# A minibinder for an HTH cro/C1-type domain-containing protein from Neisseriales

Target sequence: MKTFQNIDNIRDIRKKLGLNQQEFWSQIGVTQSGGSRYESGRNMPKPVRELLRLVHVEQVDLTKVNHDDMAIATLLKVRHPEIYKTLKKEAKAK

Starting binder: SEIEDYFEFLFFVLRLFQRLVRRFFRGEDAGGSEFIFFLIRFLFRILRETIAELLEEVESEEERRFLRRIRRFVDRLFRIVERRYRRLRNQ

Folding the sequences together gives this model.
Amino acid sequence: MKTFQNIDNIRDIRKKLGLNQQEFWSQIGVTQSGGSRYESGRNMPKPVRELLRLVHVEQVDLTKVNHDDMAIATLLKVRHPEIYKTLKKEAKAK
Amino acid sequence: SEIEDYFEFLFFVLRLFQRLVRRFFRGEDAGGSEFIFFLIRFLFRILRETIAELLEEVESEEERRFLRRIRRFVDRLFRIVERRYRRLRNQ
């Protein structure tokens, strides 16, 4: 049974990240007051939960995605696959 | 209000979606588009689900027409992105 997962899990995630409510919720387009109500038990819509999972659980940084980094990674993958594979393992280990 | 907060969420995700789409077309390099396309597709689904929930909650016909217009825009834009991505993969 997962009855406490939504409320306690969210606060635990936020506390582990060291973020206050405004910092945490604004990164996914939710106001601090809206986020406070979600943490207090208001039902969180599925789209909000899915974005929260991507940003705060899987930690995809949407503000740092830029085309230059993507282009460089792609060129390395195509032109030097052995080097790319090695660097990817090293980045994961850190 | 809750509806107003949900519209703010919609606009936040819409702005992010448009920014990533612009980056997708600017970065016409072959391999860099896989991760960006994944994010665009993910945000497209978030936008569609948010619009569907708002359509059930808003009361005014003006708001419903507005949401349907956004839905058409998002659908059209994603279709263009998807077509471009398939071409890049096949080349």

All structures and effects here are computed rather than measured, with each effect drawn from a comparison of predicted interfaces.

## Around the target's P47

The first mutant changes the binder's F to L at position 24 and E to D at position 53. It looks like a better binder than the starting design in the prediction. Position 24, in helix 1, has no lasting target contact either way. In helix 2, E53 rests against the target's P47, while the shorter D53 only grazes P45 and P47. These contacts do not explain the gain, and neither mutation is tested alone. Both carry forward into the current lead.

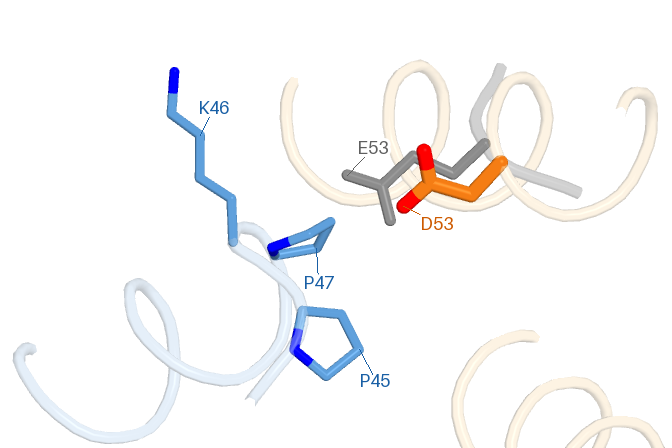
E to D at position 53 near the target's P45, K46 and P47, with the old side chain gray, the new one orange and target residues blue. Only one of the repeated predictions is pictured each time, with dashes for its possible hydrogen bonds; the text follows the consensus of the predictions, so the two can differ.

Next come L to Y at position 16 and E to L at position 49. Per the model, the pair probably impairs recognition of the target. Y16 keeps the contact with the target's L62 and adds T63, but the binder's L39 loses L62. L49 still meets the target's P47 and removes a like-charge encounter with E50, yet gives up a salt bridge to K46. Either loss could matter, and both mutations are dropped.

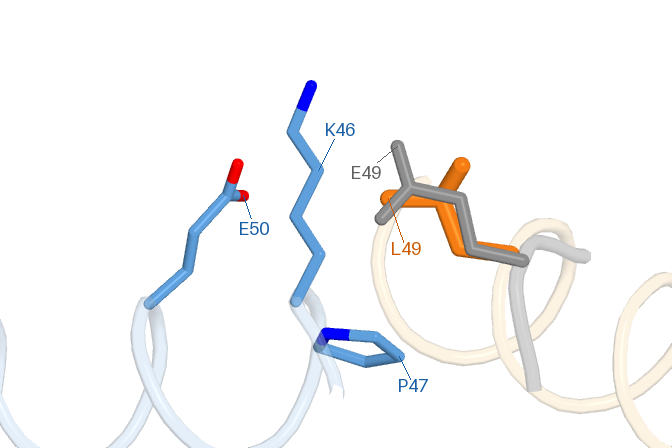
E to L at position 49, with the target's K46, P47 and E50.

## Helix 1 and the target's G29 loop

With F to M at position 12, the predicted result is much weaker binding. F12 lies across the target's Q27, I28 and G29, where a helix runs into a loop. M12 reaches only G29, and the binder's D5 loses its salt bridge to the target's R37. A flat ring probably covers this surface better than a flexible chain, even a hydrophobic one. F12 stays.

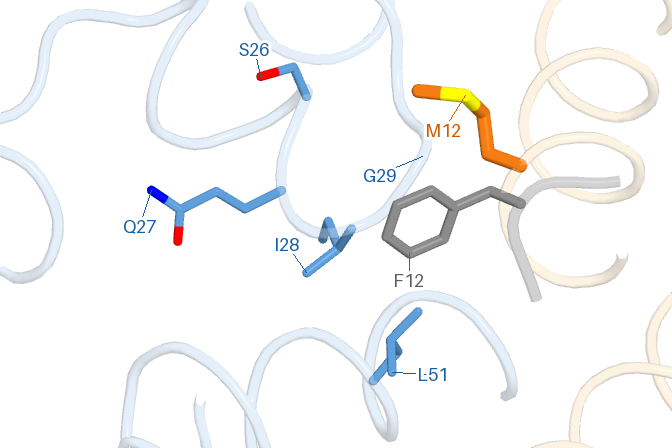
F to M at position 12, with the target's Q27, I28 and G29.

In simulations of the complex, the mutant with E to Y at position 8 is predicted to bind more favorably than the current lead. E8 only brushes the target's G29 and T31, whereas Y8 settles against both, and the binder's D5 gains a salt bridge to the target's R42. Glycine leaves the backbone exposed, plausibly offering a good seat for an aromatic ring. Y8 joins the current lead.

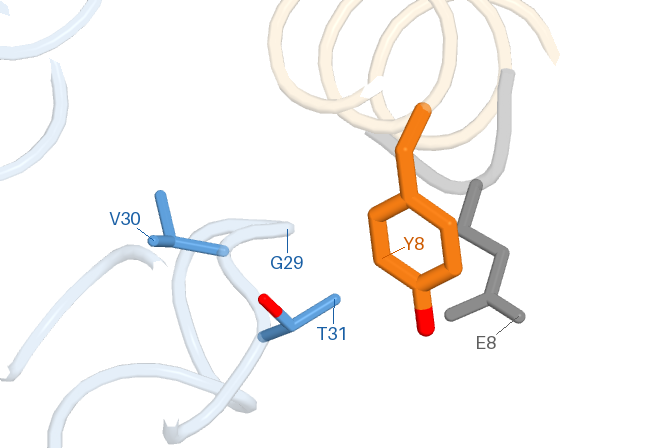
E to Y at position 8, with the target's G29, V30 and T31.

## Polar residues and the edges of the interface

Introduce D to A at position 5 with E to N at position 49, and the model gives a steep decline in binding. A5 cannot make the salt bridges that D5 forms with the target's R37 and R42. N49 relieves the like-charge pairing with the target's E50 but hardly reaches P47. The binder repositions, gaining contacts with the target's V60, L76 and I83 while its E2, Y8 and R23 each lose one. The missing salt bridges are a likely cause, though the two mutations cannot be separated. Neither is kept.

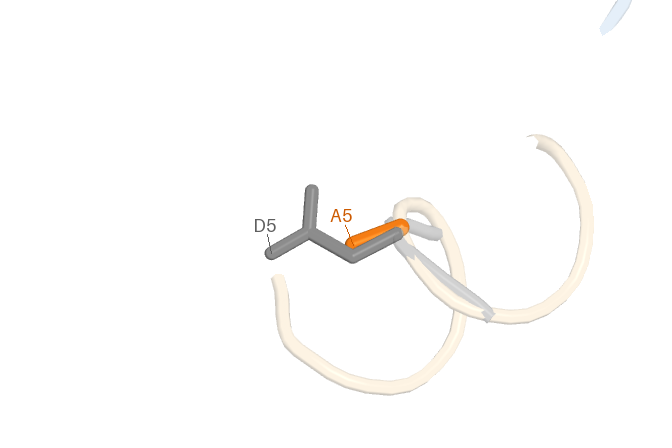
D to A at position 5, with the old binder laid onto the new pose and no target residue close enough to draw.

The mutant with Y to F at position 6 and D to Q at position 53 looks like a worse binder than the current lead in the model. F6 lacks the hydroxyl but keeps the target's P45 and adds P47. Q53 also leans on P47, and the binder sits differently. These added contacts do not explain the decline. Y6 and D53 remain.

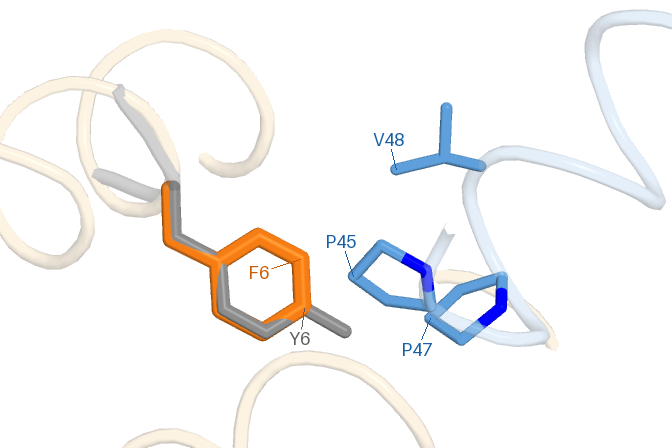
Y to F at position 6, with the old binder laid onto the new pose, near the target's P45, P47 and V48.

Per the model, Y to D at position 8 with F to E at position 35 probably impairs recognition severely. D8 trades the ring's hold on the target's G29 and T31 for glancing contacts with G29 and K94. In helix 2, E35 loses the faint contact that F35 has with the target's V60. The binder moves, and its F42 leaves the target's L51. The result fits the earlier preference for a ring over an acid at position 8, but a charge near V60 may also contribute. Both mutations are discarded.

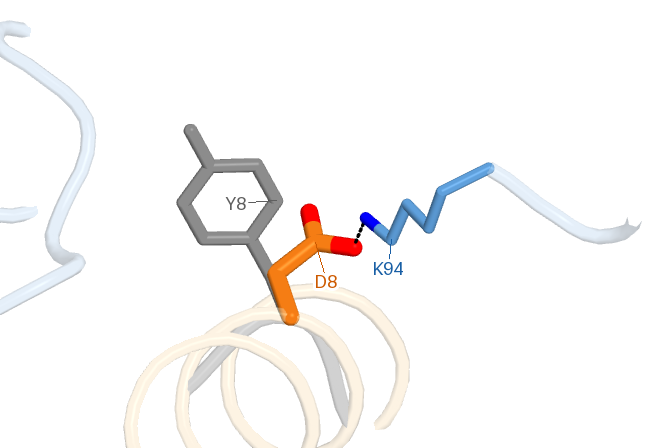
Y to D at position 8, with the old binder laid onto the new pose, near the target's K94.

For I to V at position 40, the prediction is about the same binding. Neither side chain at this helix 2 position engages the target, which may be why removing a methyl group is tolerated. The binder does shift, with its L20 and R23 leaving the target's V65, but at no apparent cost. I40 stays.

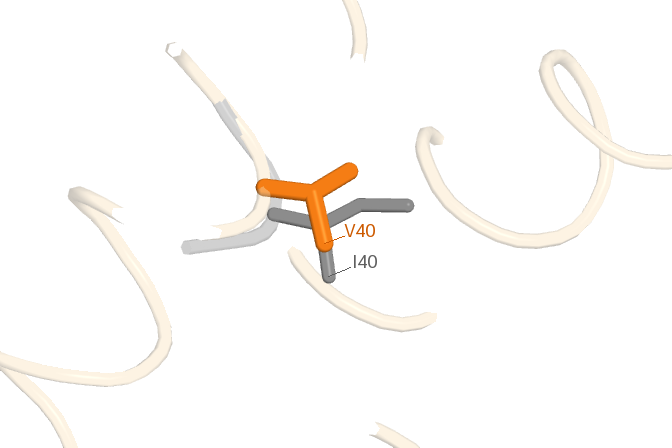
I to V at position 40, with no target residue close enough to draw.

## The target's V65 to H67 stretch and the Q27 patch

In simulations, the mutant with R to L at position 23 and D to T at position 29 is predicted to bind more favorably than the current lead. R23, in helix 1, touches the target's V65 and hydrogen bonds to N66. L23 lies against V65 and H67, and its backbone hydrogen bonds to H67. Position 29, in the following loop, stays clear of the target.

The binder also settles differently. Its R19 hydrogen bonds to the backbone of the target's L62, its G31 backbone bonds to T74, and its F35 meets M70, although its L20 loses V65. A compact nonpolar residue at position 23 may allow this fit, but this mutant alone cannot assign the credit. Both mutations enter the current lead.

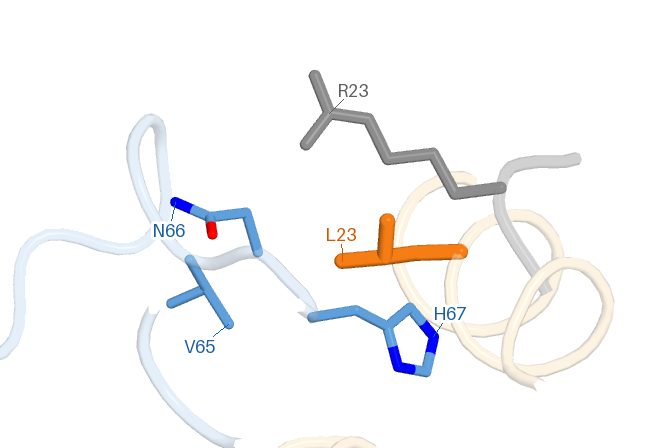
R to L at position 23, with the target's V65, N66 and H67.

Introduce F to H at position 12, and no real shift in binding is predicted. H12 still covers the target's I28 and G29, and it hydrogen bonds to the backbone of Q27 and G29. Histidine is tolerated where methionine is not, suggesting that a flat ring matters more here than hydrophobicity. The current lead keeps F12.

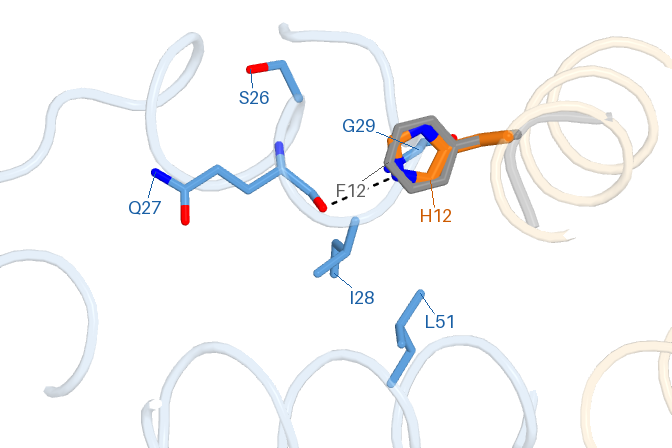
F to H at position 12, with the target's Q27, I28 and G29.

Combining F to H at position 12 with L to R at position 23 gives what looks, in the model, like a far worse binder than the current lead. H12 retains the target's I28 and G29 and its bond to Q27. R23 keeps V65 but loses H67, the binder shifts, and the links from its R19, G31 and F35 to the target's L62, T74 and M70 disappear. Because H12 alone is neutral, the loss points to R23 and supports leucine as the source of the earlier gain. Neither mutation is kept.

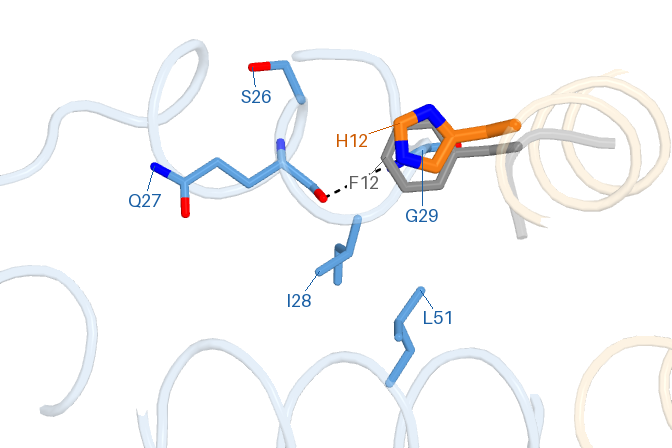
F to H at position 12 in the double mutant, with the target's Q27, I28 and G29.

## Along helix 2 and its preceding loop

Per the model, Q to R at position 18 with I to V at position 46 probably leaves recognition intact. Position 18, in helix 1, makes no regular target contact with either residue. I46 rests on the target's P47 and E50, which the smaller V46 only skims. New contacts from the binder's L39 and E49 to the target's V60 and P47 may compensate. The current lead is unchanged.

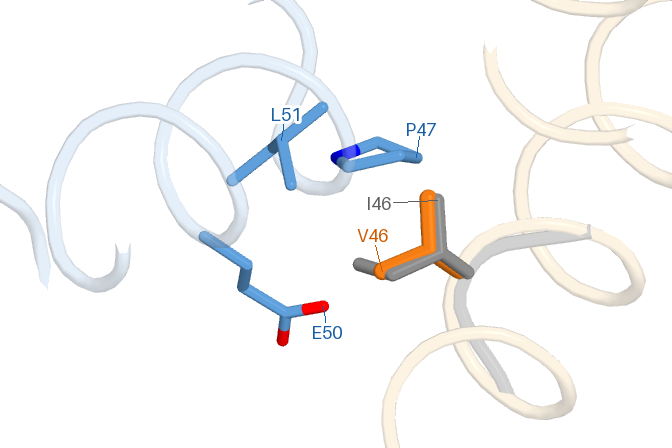
I to V at position 46 in the double mutant, with the target's P47, E50 and L51.

Taken alone, I to V at position 46 also has about the same predicted binding. V46 holds the target's P47 but lets go of E50, and the binder's E49 again meets P47. Either branched hydrophobic residue seems sufficient here, and I46 stays.

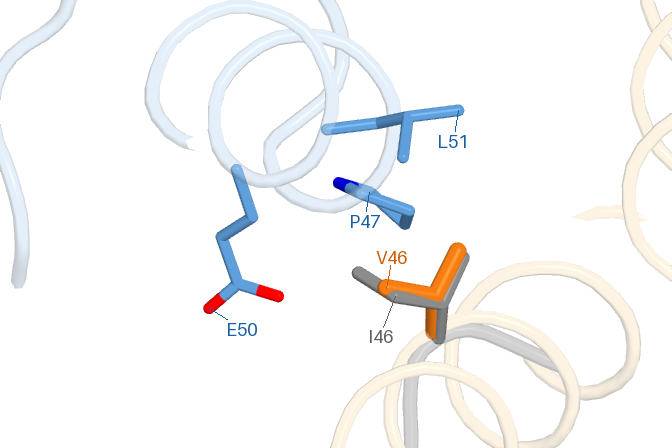
I to V at position 46 alone, with the target's P47, E50 and L51.

In simulations, the mutant with I to T at position 36 is predicted to bind less favorably than the current lead. I36 presses against the target's H67, while T36 loses that contact and only grazes V65. Threonine is smaller and more polar, so it probably covers the histidine ring poorly. I36 is retained.

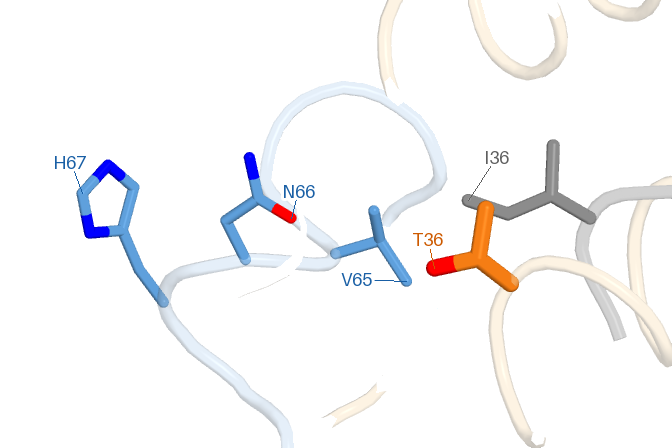
I to T at position 36, with the target's V65, N66 and H67.

Introduce E to R at position 28 with I to V at position 40, and the model shows essentially no change in binding. Neither the loop position nor the helix position contacts the target before or after, which may explain why even a charge reversal is tolerated. The binder's E2 loses its salt bridge to the target's R42 without evident penalty. Neither mutation carries forward.

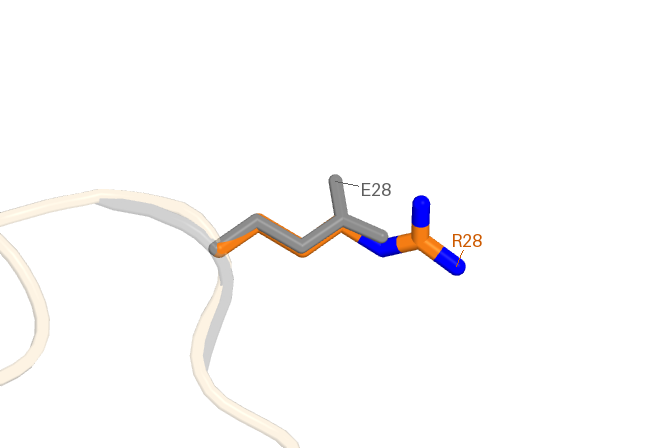
E to R at position 28, with no target residue close enough to draw.

## The Q27 patch and the binder's periphery

The mutant with F to H at position 12 and S to K at position 33 looks neither better nor worse than the current lead in the prediction. H12 bonds to the backbone of the target's Q27 and covers I28 and G29. In helix 2, K33 gives up the light contact of S33 with the target's H67. The binder's G31 loses its bond to the target's T74, while its R19 gains bonds to the backbone of T63 and V65, perhaps an even trade. Neither mutation is adopted.

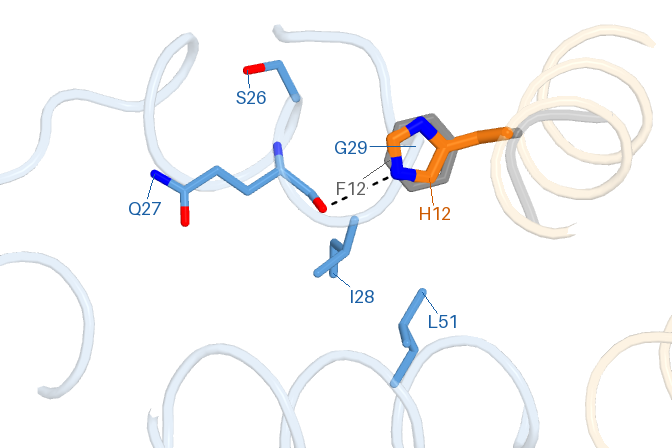
F to H at position 12 in the mutant carrying K33, with the target's Q27, I28 and G29.

Per the model, F to H at position 12 with F to Y at position 37 probably leaves recognition as it is. H12 makes the same contacts with the target's Q27, I28 and G29. Position 37 stays off the target, so the added hydroxyl finds no partner there. The current lead stands.

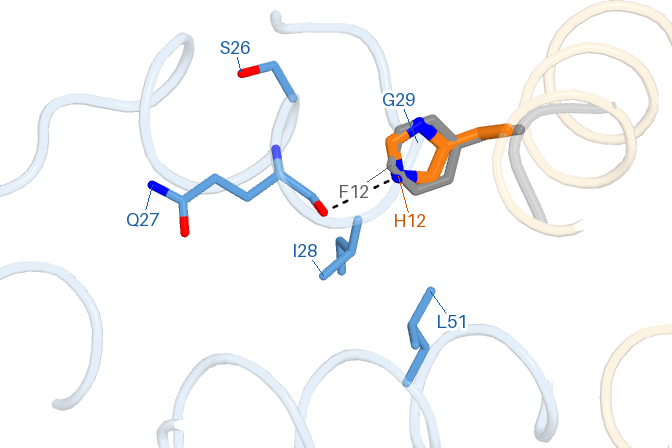
F to H at position 12 in the mutant carrying Y37, with the target's Q27, I28 and G29.

With F to H at position 12 and F to L at position 78, predicted binding is about the same. H12 behaves as before, and position 78, in helix 3, does not reach the target with either side chain. Small adjustments, such as the binder's I46 trading the target's P47 for L51, have no net effect. Neither mutation is kept.

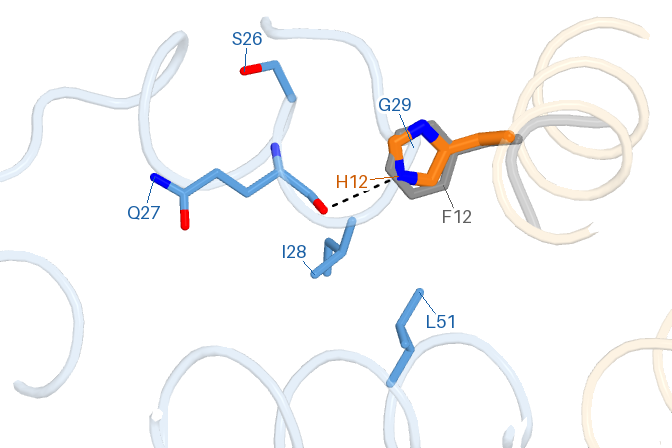
F to H at position 12 in the mutant carrying L78, with the target's Q27, I28 and G29.

## The whole interface

The best design carries E to Y at position 8, R to L at position 23, F to L at position 24, D to T at position 29 and E to D at position 53. It is predicted to bind far better than the starting design, with a confidently modelled interface.

Final binder: SEIEDYFYFLFFVLRLFQRLVRLLFRGETAGGSEFIFFLIRFLFRILRETIADLLEEVESEEERRFLRRIRRFVDRLFRIVERRYRRLRNQ

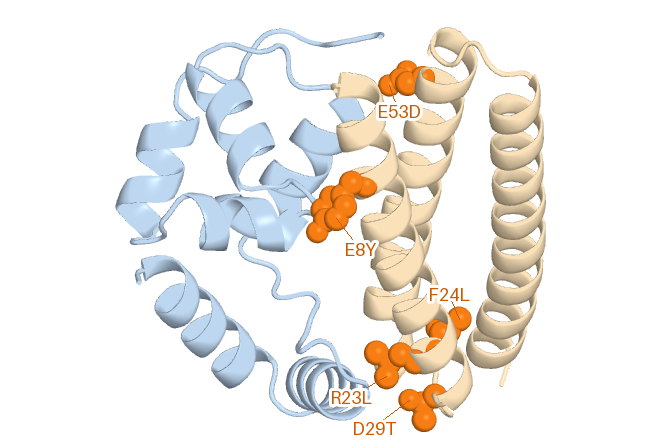
The final complex, with the target pale blue, the binder pale orange and the side chains that differ from the start as orange spheres.

The predictions favor flat rings against the target's Q27 to T31 stretch: tyrosine at binder position 8, and phenylalanine or histidine at 12. Around the target's V65 and H67, they favor leucine at 23 and isoleucine at 36. Position 46 accepts isoleucine or valine against the target's P47.

The binder's F9, L16, F35, L39 and F42 supply much of the remaining nonpolar contact, facing the target's I28, V48, L51, L54, V60, L62 and M70. At the rim, the binder's acidic D5 pairs with the target's R37 and R42, and its E49 with K46. These roles rest on modelled contacts and paired mutations, so they are less certain.

The predictions argue against an acid at binder position 8, methionine at 12, arginine at 23 and threonine at 36. More tentatively, they discourage removing the acids at 5 and 49 or placing a charge at 35.